# Mutations in a minibinder against cytidine deaminase

The target is cytidine deaminase from Sphingomonadales.

Target sequence: MREVAGRVLLDAAREAAVHAHAPYSRFGVGAAVLLTDGQIVTGTNLENASYGLSLCAETVALATANAQGHFREIVAIGVIGGALGKDGSLGGSALVTPCGRCRQIINEAVQLGGRDIDIYCGSADGDDFAHFRASELLPHAFGPADLGIR

Starting binder: PTERERMERELRKEIERFAAFIEIYEDEREEAEGDGEDDPPFSEERFLRVAASYIRRIRRMEREIEALD

This is the structural model for those sequences.
């Protein structure tokens, strides 16, 4: 049971979420990614007036890790979301899990890094979290291996 | 919050990050036994380098807090 890692990543994700850009949904999401060198990289959802261009917090965190040269070094992800207050605080008891697009992007990191990824999903108001392996959330995923890439 | 309080908070965060990293390494090492390798993808050599880096940073932060006196 990875209780310490879950709390640390969800705290980092919550801190990041105060910067979420979510004026259309008013639902902020933060994500935190732990790297093999011990660094934590964060992201938030970045909504757009053209809704199809919106980016999930997990995607932003992974893209940031990639921009730092660490896409193959992802070991764990924390995700937390909730209703945005005026001060950027999150509210609510819902556990946020990655959407299908983010599960596919996380699978890319799994296959290229050669390790399954722990995913911690928390709520804005609670201390409870759910723990998943990326392979549990997207079993039999299409990915780099299907195209001959390692 | 005072400068000392801010620095102590950052030190606590760093210690917690180190604890989380250790926790994940220990779990990864146990799981890797089933893969037929003694060293998981998260190798002992990498773990020790990262741990040394954490220890150096934590000790530096402790000295900086001590210097506020």
């Amino acid at each position: 049971m990875r209780e310490v890692a879950g709390r640390v990543l969800l705290d980092a994700a919550r801190e990041a979420a105060v910067h979420a850009h979510a004026p259309y949904s008013r639902f902020g999401v933060g994500a935190a990614v732990l790297l093999t060198d011990g660094q934590i990289v964060t992201g938030t959802n970045l909504e757009n007036a053209s809704y199809g261009l919106s980016l999930c917090a997990e995607t932003v965190a992974l893209a940031t890790a990639n921009a730092q040269g660490h896409f193959r070094e992802i070991v764990a992800i924390g995700v937390i979301g909730g209703a945005l207050g005026k001060d950027g605080s999150l509210g609510g008891s819902a556990l946020v899990t990655p959407c299908g697009r983010c599960r596919q992007i996380i699978n890319e990191a799994v296959q290229l890094g050669g390790r399954d990824i722990d995913i911690y999903c928390g709520s804005a108001d609670g201390d409870d979290f759910a723990h998943f392996r990326a392979s549990e959330l997207l079993p039999h995923a299409f990915g780099p291996a299907d195209l001959g890439i390692r | 919050p005072t400068e000392r309080e801010r620095m102590e908070r950052e030190l606590r965060k760093e210690i917690e990050r180190f604890a989380a990293f250790i926790e994940i390494y220990e779990d990864e090492r146990e799981e890797a036994e089933g893969d037929g390798e003694d060293d998981p993808p998260f190798s002992e050599e990498r773990f020790l380098r990262v741990a040394a880096s954490y220890i150096r940073r934590i000790r530096r932060m402790e000295r900086e807090i001590e210097a506020l006196d």

All structures and binding effects described here are predicted by computation, not measured.

## The binder's helical surfaces

Mutating binder glutamate 23 to lysine, a charge reversal in helix 1, gives a mutant inferior by the score. Neither it nor the starting design can be placed reliably on the target, so contacts offer no explanation. The starting design remains the parent, the best design so far.

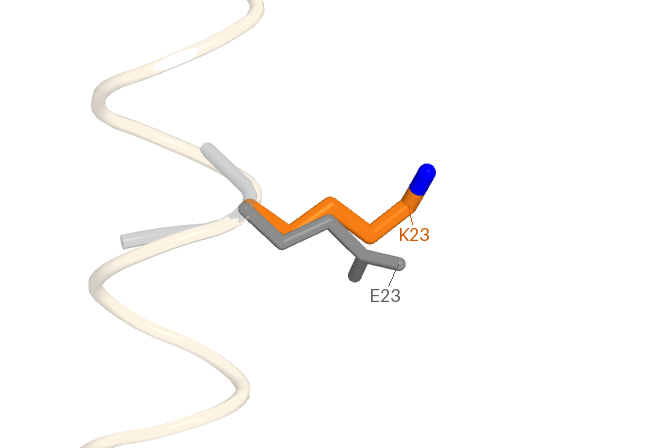
Glutamate 23 to lysine, with the old binder overlaid on the new pose, the old side chain gray and the new one orange; target residues, otherwise blue, are too distant to draw. Each close-up shows one of several predicted models, with close polar atoms joined by dashes; the text follows the consensus of the predictions, so the two can differ.

A mutant combining isoleucine 24 to leucine and aspartate 27 to tryptophan in helix 1 with valine 50 to lysine in helix 2 is inferior by the score. Its placement remains uncertain despite the added aromatic surface, and it is discarded.

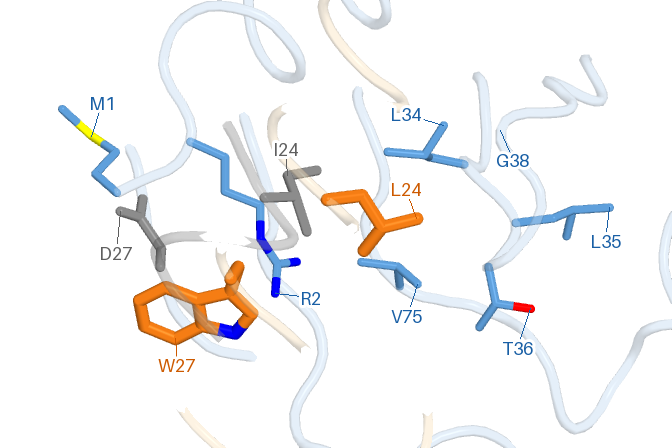
Isoleucine 24 to leucine and aspartate 27 to tryptophan, with target Arg2, Leu34, Thr36 and Val75.

With phenylalanine 21 to threonine, glutamate 23 to threonine and glutamate 31 to arginine, all in helix 1, the binder scores as inferior. Threonine generally suits helices poorly, which may contribute, but there is no dependable interface to inspect. The parent stays.

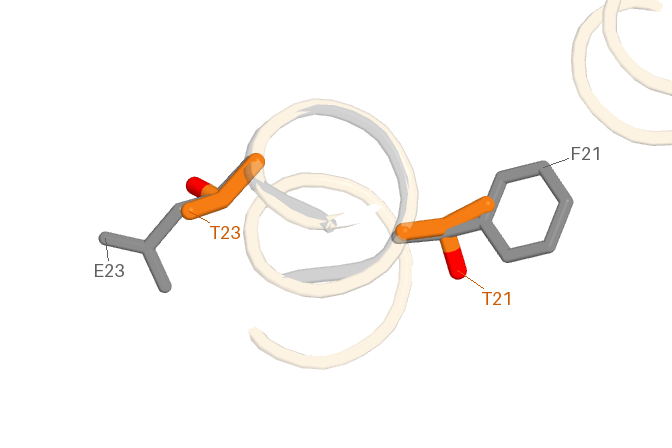
Glutamate 23 to threonine and phenylalanine 21 to threonine, with the old binder overlaid on the new pose.

Changing arginine 17 to tyrosine, glutamate 23 to aspartate and glutamate 28 to glutamine leaves the score about level. These helix 1 mutations establish no clear binding mode and are not kept.

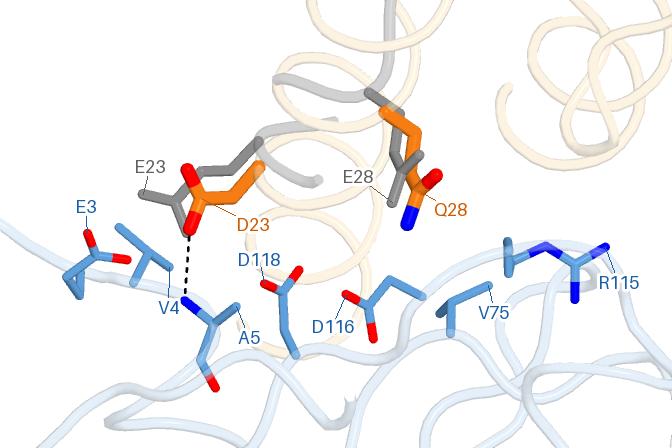
Glutamate 23 to aspartate and glutamate 28 to glutamine, with target Glu3, Val4, Ala5, Arg115 and Asp118.

Glutamate 44 to lysine, in helix 2, is superior by the score and is carried forward. The binder now has a credible position on the target, yet Lys44 makes no lasting contact there. The benefit may be indirect, perhaps through reducing the acidic binder's negative charge.

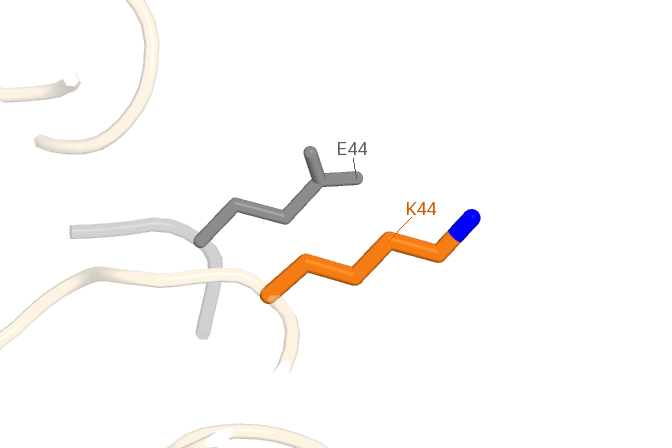
Glutamate 44 to lysine, with no target residue near enough to draw.

## Around target Leu34 to Ile40

The mutant carrying arginine 17 to histidine, isoleucine 24 to threonine and, in the loop between the helices, phenylalanine 42 to methionine is far inferior by the score. In the parent, these residues rest against target Ile40, Leu34 and Thr36, respectively. The mutant loses its defined placement and is dropped, with no single mutation identifiable as the cause.

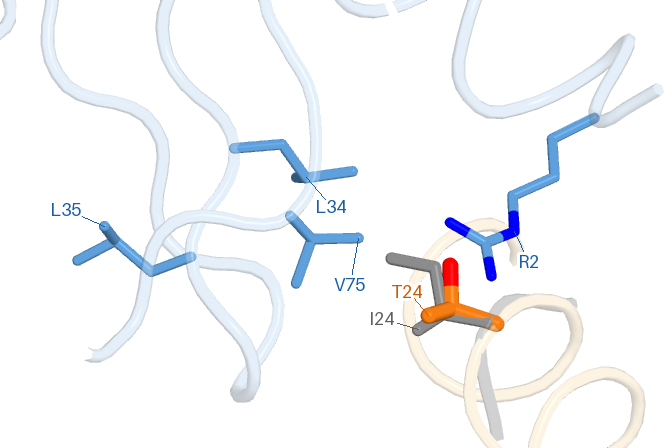
Isoleucine 24 to threonine, overlaid on the parent's pose, with target Arg2, Leu34, Leu35 and Val75.

Together, arginine 17 to lysine, phenylalanine 42 to lysine and valine 50 to leucine are greatly inferior by the score. The original side chains meet target Ile40, Thr36 and Asp37, respectively, whereas the mutant cannot be positioned with confidence. Exchanging the loop's aromatic ring for a flexible charge may be part of the cost. The parent is retained.

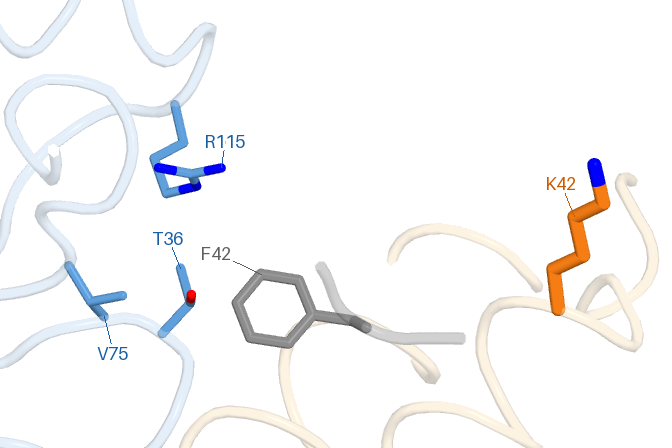
Phenylalanine 42 to lysine, overlaid on the parent's pose, with target Thr36, Val75 and Arg115.

Combining arginine 17 to lysine and alanine 19 to tyrosine in helix 1 with tyrosine 54 to isoleucine in helix 2 proves far inferior by the score. In the parent, Arg17 contacts target Ile40, Ala19 grazes target Val4, and Tyr54 hydrogen-bonds to the target backbone at Asp37 and Gly38. Crowding at position 19 or loss of the ring at 54 could matter, but the discarded mutant has no trustworthy pose to check.

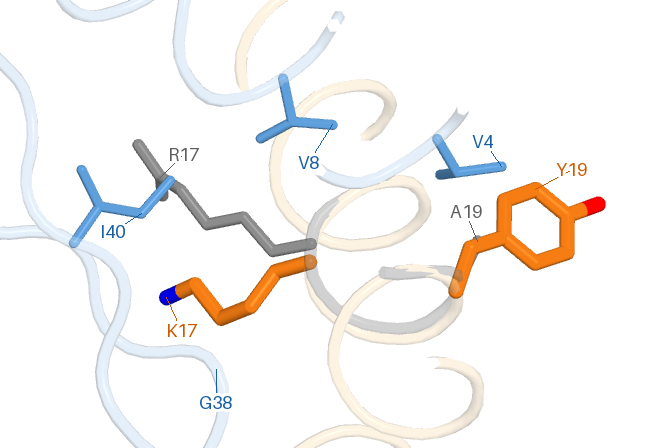
Alanine 19 to tyrosine and arginine 17 to lysine, overlaid on the parent's pose, with target Val4, Val8, Gly38 and Ile40.

## The target's N-terminal helix and neighboring strands

Glutamate 16 to leucine and glutamate 28 to histidine in helix 1, with tyrosine 54 to phenylalanine, yield a mutant superior by the score. Binder Glu16 lies near the similarly charged target Asp11, so leucine, which brushes target Val4 and Val8, plausibly relieves repulsion. Position 28 trades a salt bridge with target Arg2 for a hydrogen bond to Asp118 and packing against Asp118 and Arg133. Phe54 loses the tyrosine's hydrogen bonding but lies against target Gly38.

Elsewhere, binder Glu31 gains a salt bridge to target Arg133, binder Pro41 meets target Arg115, and binder Phe21 leaves target Asp37. All three mutations are kept, their separate contributions unresolved.

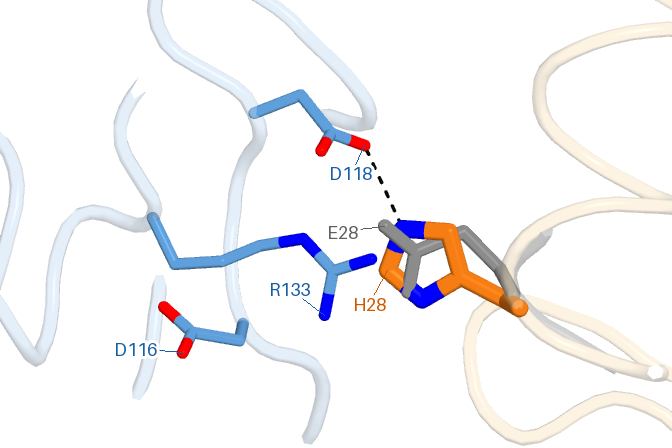
Glutamate 28 to histidine, with the old binder overlaid on the new pose, beside target Asp116, Asp118 and Arg133.

The combination of phenylalanine 21 to tyrosine, isoleucine 24 to threonine and the loop mutation proline 41 to glycine is superior by the score and becomes the parent. Tyr21 preserves the ring's contact with target Thr36 and Gly38 while adding a hydrogen bond to the Thr36 backbone. Position 24 shifts from target Ala5 to Leu34 and Val75, nonpolar partners suited to threonine's methyl group. Gly41 gives up proline's packing and backbone hydrogen bond with target Arg115, only skimming it and Thr36. Binder Asp39 gains a salt bridge to that arginine, perhaps helped by a more flexible loop.

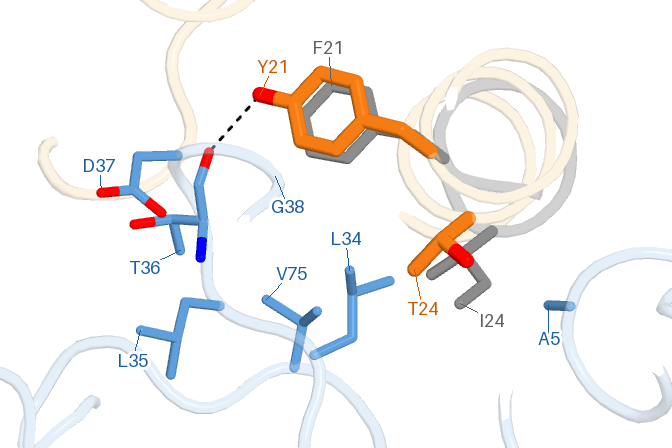
Isoleucine 24 to threonine and phenylalanine 21 to tyrosine, with target Ala5, Leu34, Thr36, Gly38 and Val75.

Mutating arginine 17 to threonine, aspartate 27 to glycine and phenylalanine 42 to proline makes the binder inferior by the score. Thr17 still reaches target Ile40, and Gly27 replaces a salt bridge to target Arg2 with a backbone hydrogen bond. Pro42 loses the ring's contacts with target Thr36 and Val75, and binder Asp39 parts from target Arg115. The disturbed loop is a plausible cause, and the set is rejected.

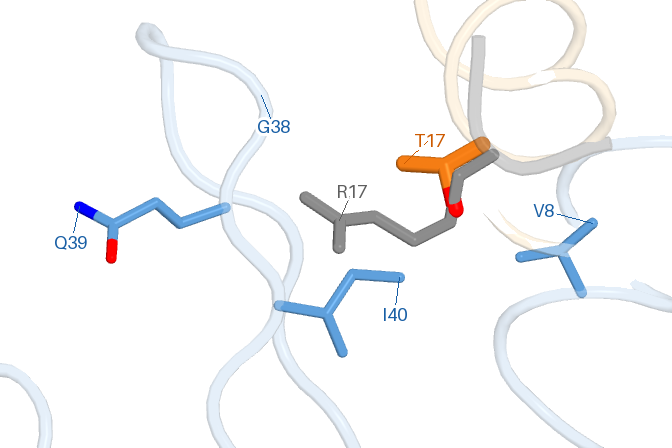
Arginine 17 to threonine, with target Val8, Gly38, Gln39 and Ile40.

## The binder's second helix and connecting loop

Isoleucine 65 to valine, near the end of helix 2, is about equivalent by the score and is not adopted. Neither side chain engages the target consistently. Binder Arg46 loses its packing against target Thr36, at no evident cost.

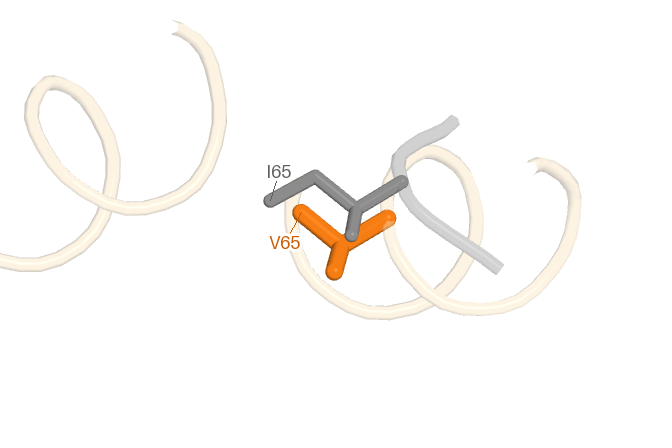
Isoleucine 65 to valine, with no target residue within drawing range.

On its own, phenylalanine 42 to histidine is far inferior by the score. The smaller, more polar ring touches target Val75 and Arg115 but leaves Thr36, and binder Arg46 loses its hydrogen bond to that threonine. A hydrogen bond gained between binder His28 and target Asp118 does not compensate. A large, mostly nonpolar ring beside target Thr36 therefore seems important, and Phe42 stays.

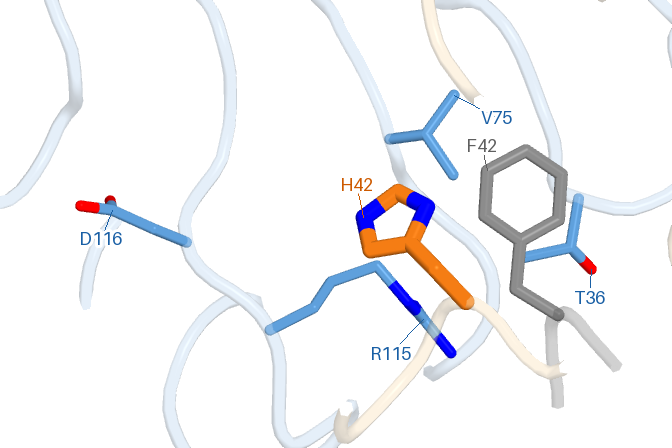
Phenylalanine 42 to histidine, with target Thr36, Val75, Arg115 and Asp116.

## Helix 1 opposite target Ile40 and Arg2

As a single mutation, arginine 17 to histidine is superior by the score and is retained. His17 keeps the contact with target Ile40 and adds a hydrogen bond to the Gly38 backbone, suggesting that a compact polar ring can serve both partners. Its earlier poor showing probably reflects the accompanying mutations or the different parent.

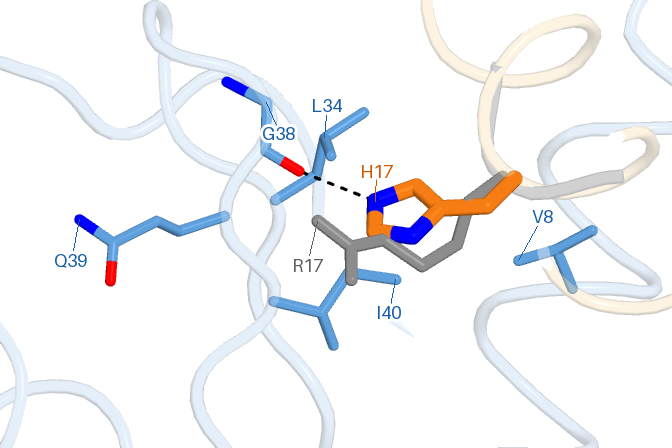
Arginine 17 to histidine, with target Val8, Leu34, Gly38 and Ile40.

Aspartate 27 to glycine, taken alone, is superior by the score and passes into the parent. The aspartate's salt bridge to target Arg2 and packing against Met1 and Arg2 give way to a backbone hydrogen bond with Arg2. Binder His28 gains contact with target Val75, while binder Glu23 and Glu31 lose target Met1 and Arg133, respectively. Glycine usually destabilizes helices, but here the absent side chain may let the target's N-terminus settle closer.

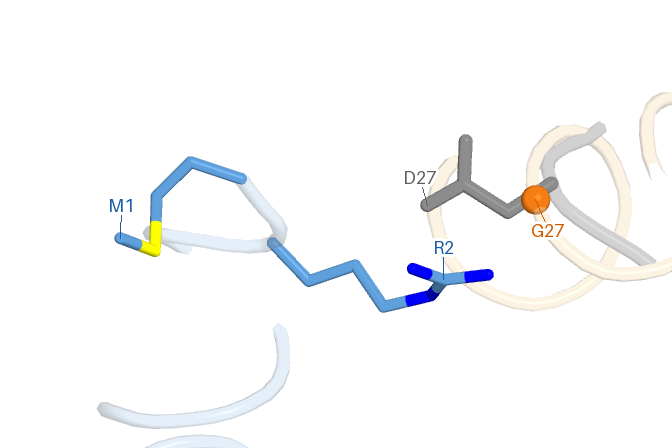
Aspartate 27 to glycine, with target Met1 and Arg2.

## The target's Thr36 loop and the interface periphery

A mutant with aspartate 35 to alanine at the end of helix 1, phenylalanine 42 to tryptophan in the loop and arginine 46 to lysine in helix 2 scores as superior. Trp42 maintains contact with target Thr36 and Val75 and adds a hydrogen bond to the Thr36 backbone, which an indole can donate and a phenyl ring cannot. Lys46 retains the hydrogen bond and packing with target Thr36 and reaches Asp37, but lacks arginine's salt bridge to Glu73. Position 35 has no stable partner before or after, and binder His28 leaves target Val75. All three are kept; tryptophan is an appealing explanation, though its effect is not isolated.

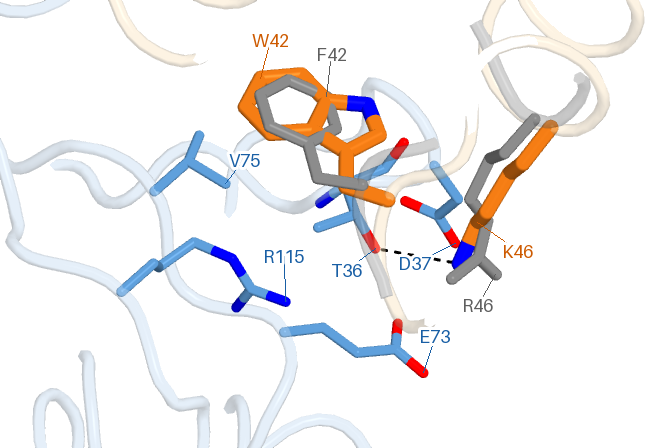
Phenylalanine 42 to tryptophan and arginine 46 to lysine, with target Thr36, Asp37, Glu73 and Val75.

Introducing glutamate 23 to tyrosine, glycine 41 to histidine and lysine 46 to asparagine produces a mutant far inferior by the score. The parent's Glu23 hydrogen-bonds to the backbone of target Glu3, Val4 and Ala5, probably capping the start of that helix in a way tyrosine would struggle to match. Its Gly41 lightly touches target Thr36 and Arg115, and its Lys46 engages Thr36 and Asp37. The mutant has no reliable placement, leaving the cause uncertain, and is set aside.

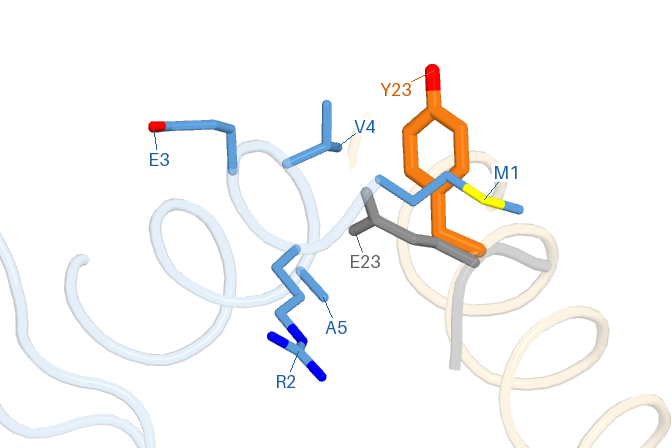
Glutamate 23 to tyrosine, with target Met1, Arg2, Glu3, Val4 and Ala5.

Changing binder glutamate 3 to arginine, early in helix 1, makes essentially no difference to the score. Neither residue has a persistent partner on the target, and the parent stands.

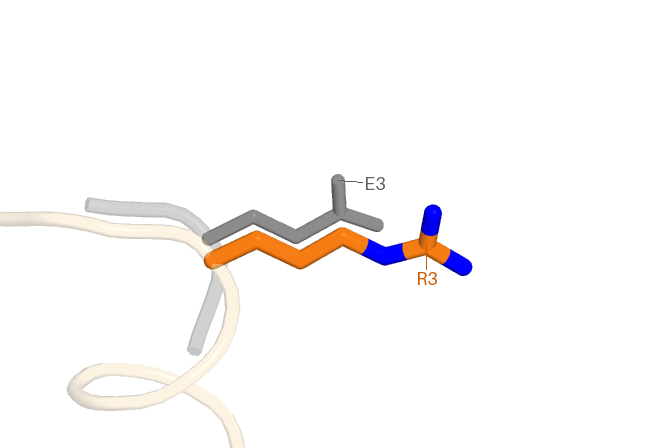
Binder glutamate 3 to arginine, with no target residue close enough to show.

## The assembled interface

The best design overall is the parent that acquires Ala35, Trp42 and Lys46. It is far superior to the start by the score, and its interface is predicted with confidence.

Final binder: PTERERMERELRKEILHFAAYIETYEGHREEAEGAGEDDPGWSKEKFLRVAASFIRRIRRMEREIEALD

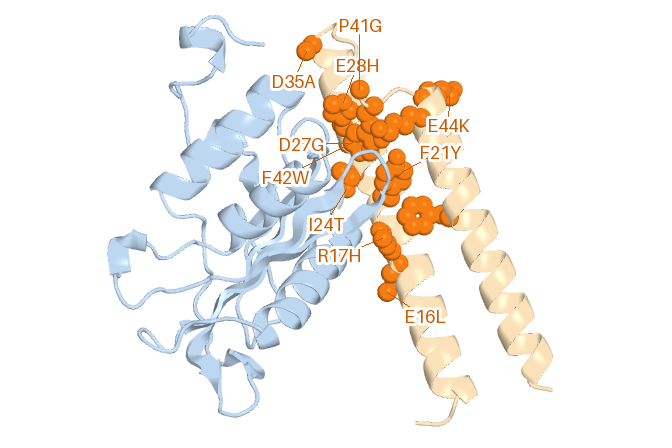
The final complex, with the target pale blue, the binder pale orange and side chains that differ from the start as orange spheres.

The predictions favor a binder that surrounds the target's Thr36 to Gly38 segment with side chains able both to pack and to hydrogen-bond. Binder His17, Tyr21 and Trp42 each pair a ring with a bond to the target backbone. From helix 2, Lys46 bonds to target Thr36, while Val50 and Phe54 cover target Asp37 and Gly38.

Toward the target's N-terminus, the favored design has an acidic Glu23 facing the start of the helix and small residues nearby: Ala20 against target Val4, Ala5 and Val8, Thr24 against Leu34 and Val75, and Gly27 beside Arg2. At the edges, binder Lys13, Glu31 and Asp39 form salt bridges with target Glu15, Arg2 and Arg115, respectively, although Glu31 also lies near the like-charged target Asp118. Binder Lys44 is favored without a direct contact to account for it.

The predictions argue most directly against histidine at binder position 42. Combined mutants suggest, less firmly, avoiding nonaromatic residues there, loss of the carboxylate at 23, and an acidic residue at 16 beside target Asp11.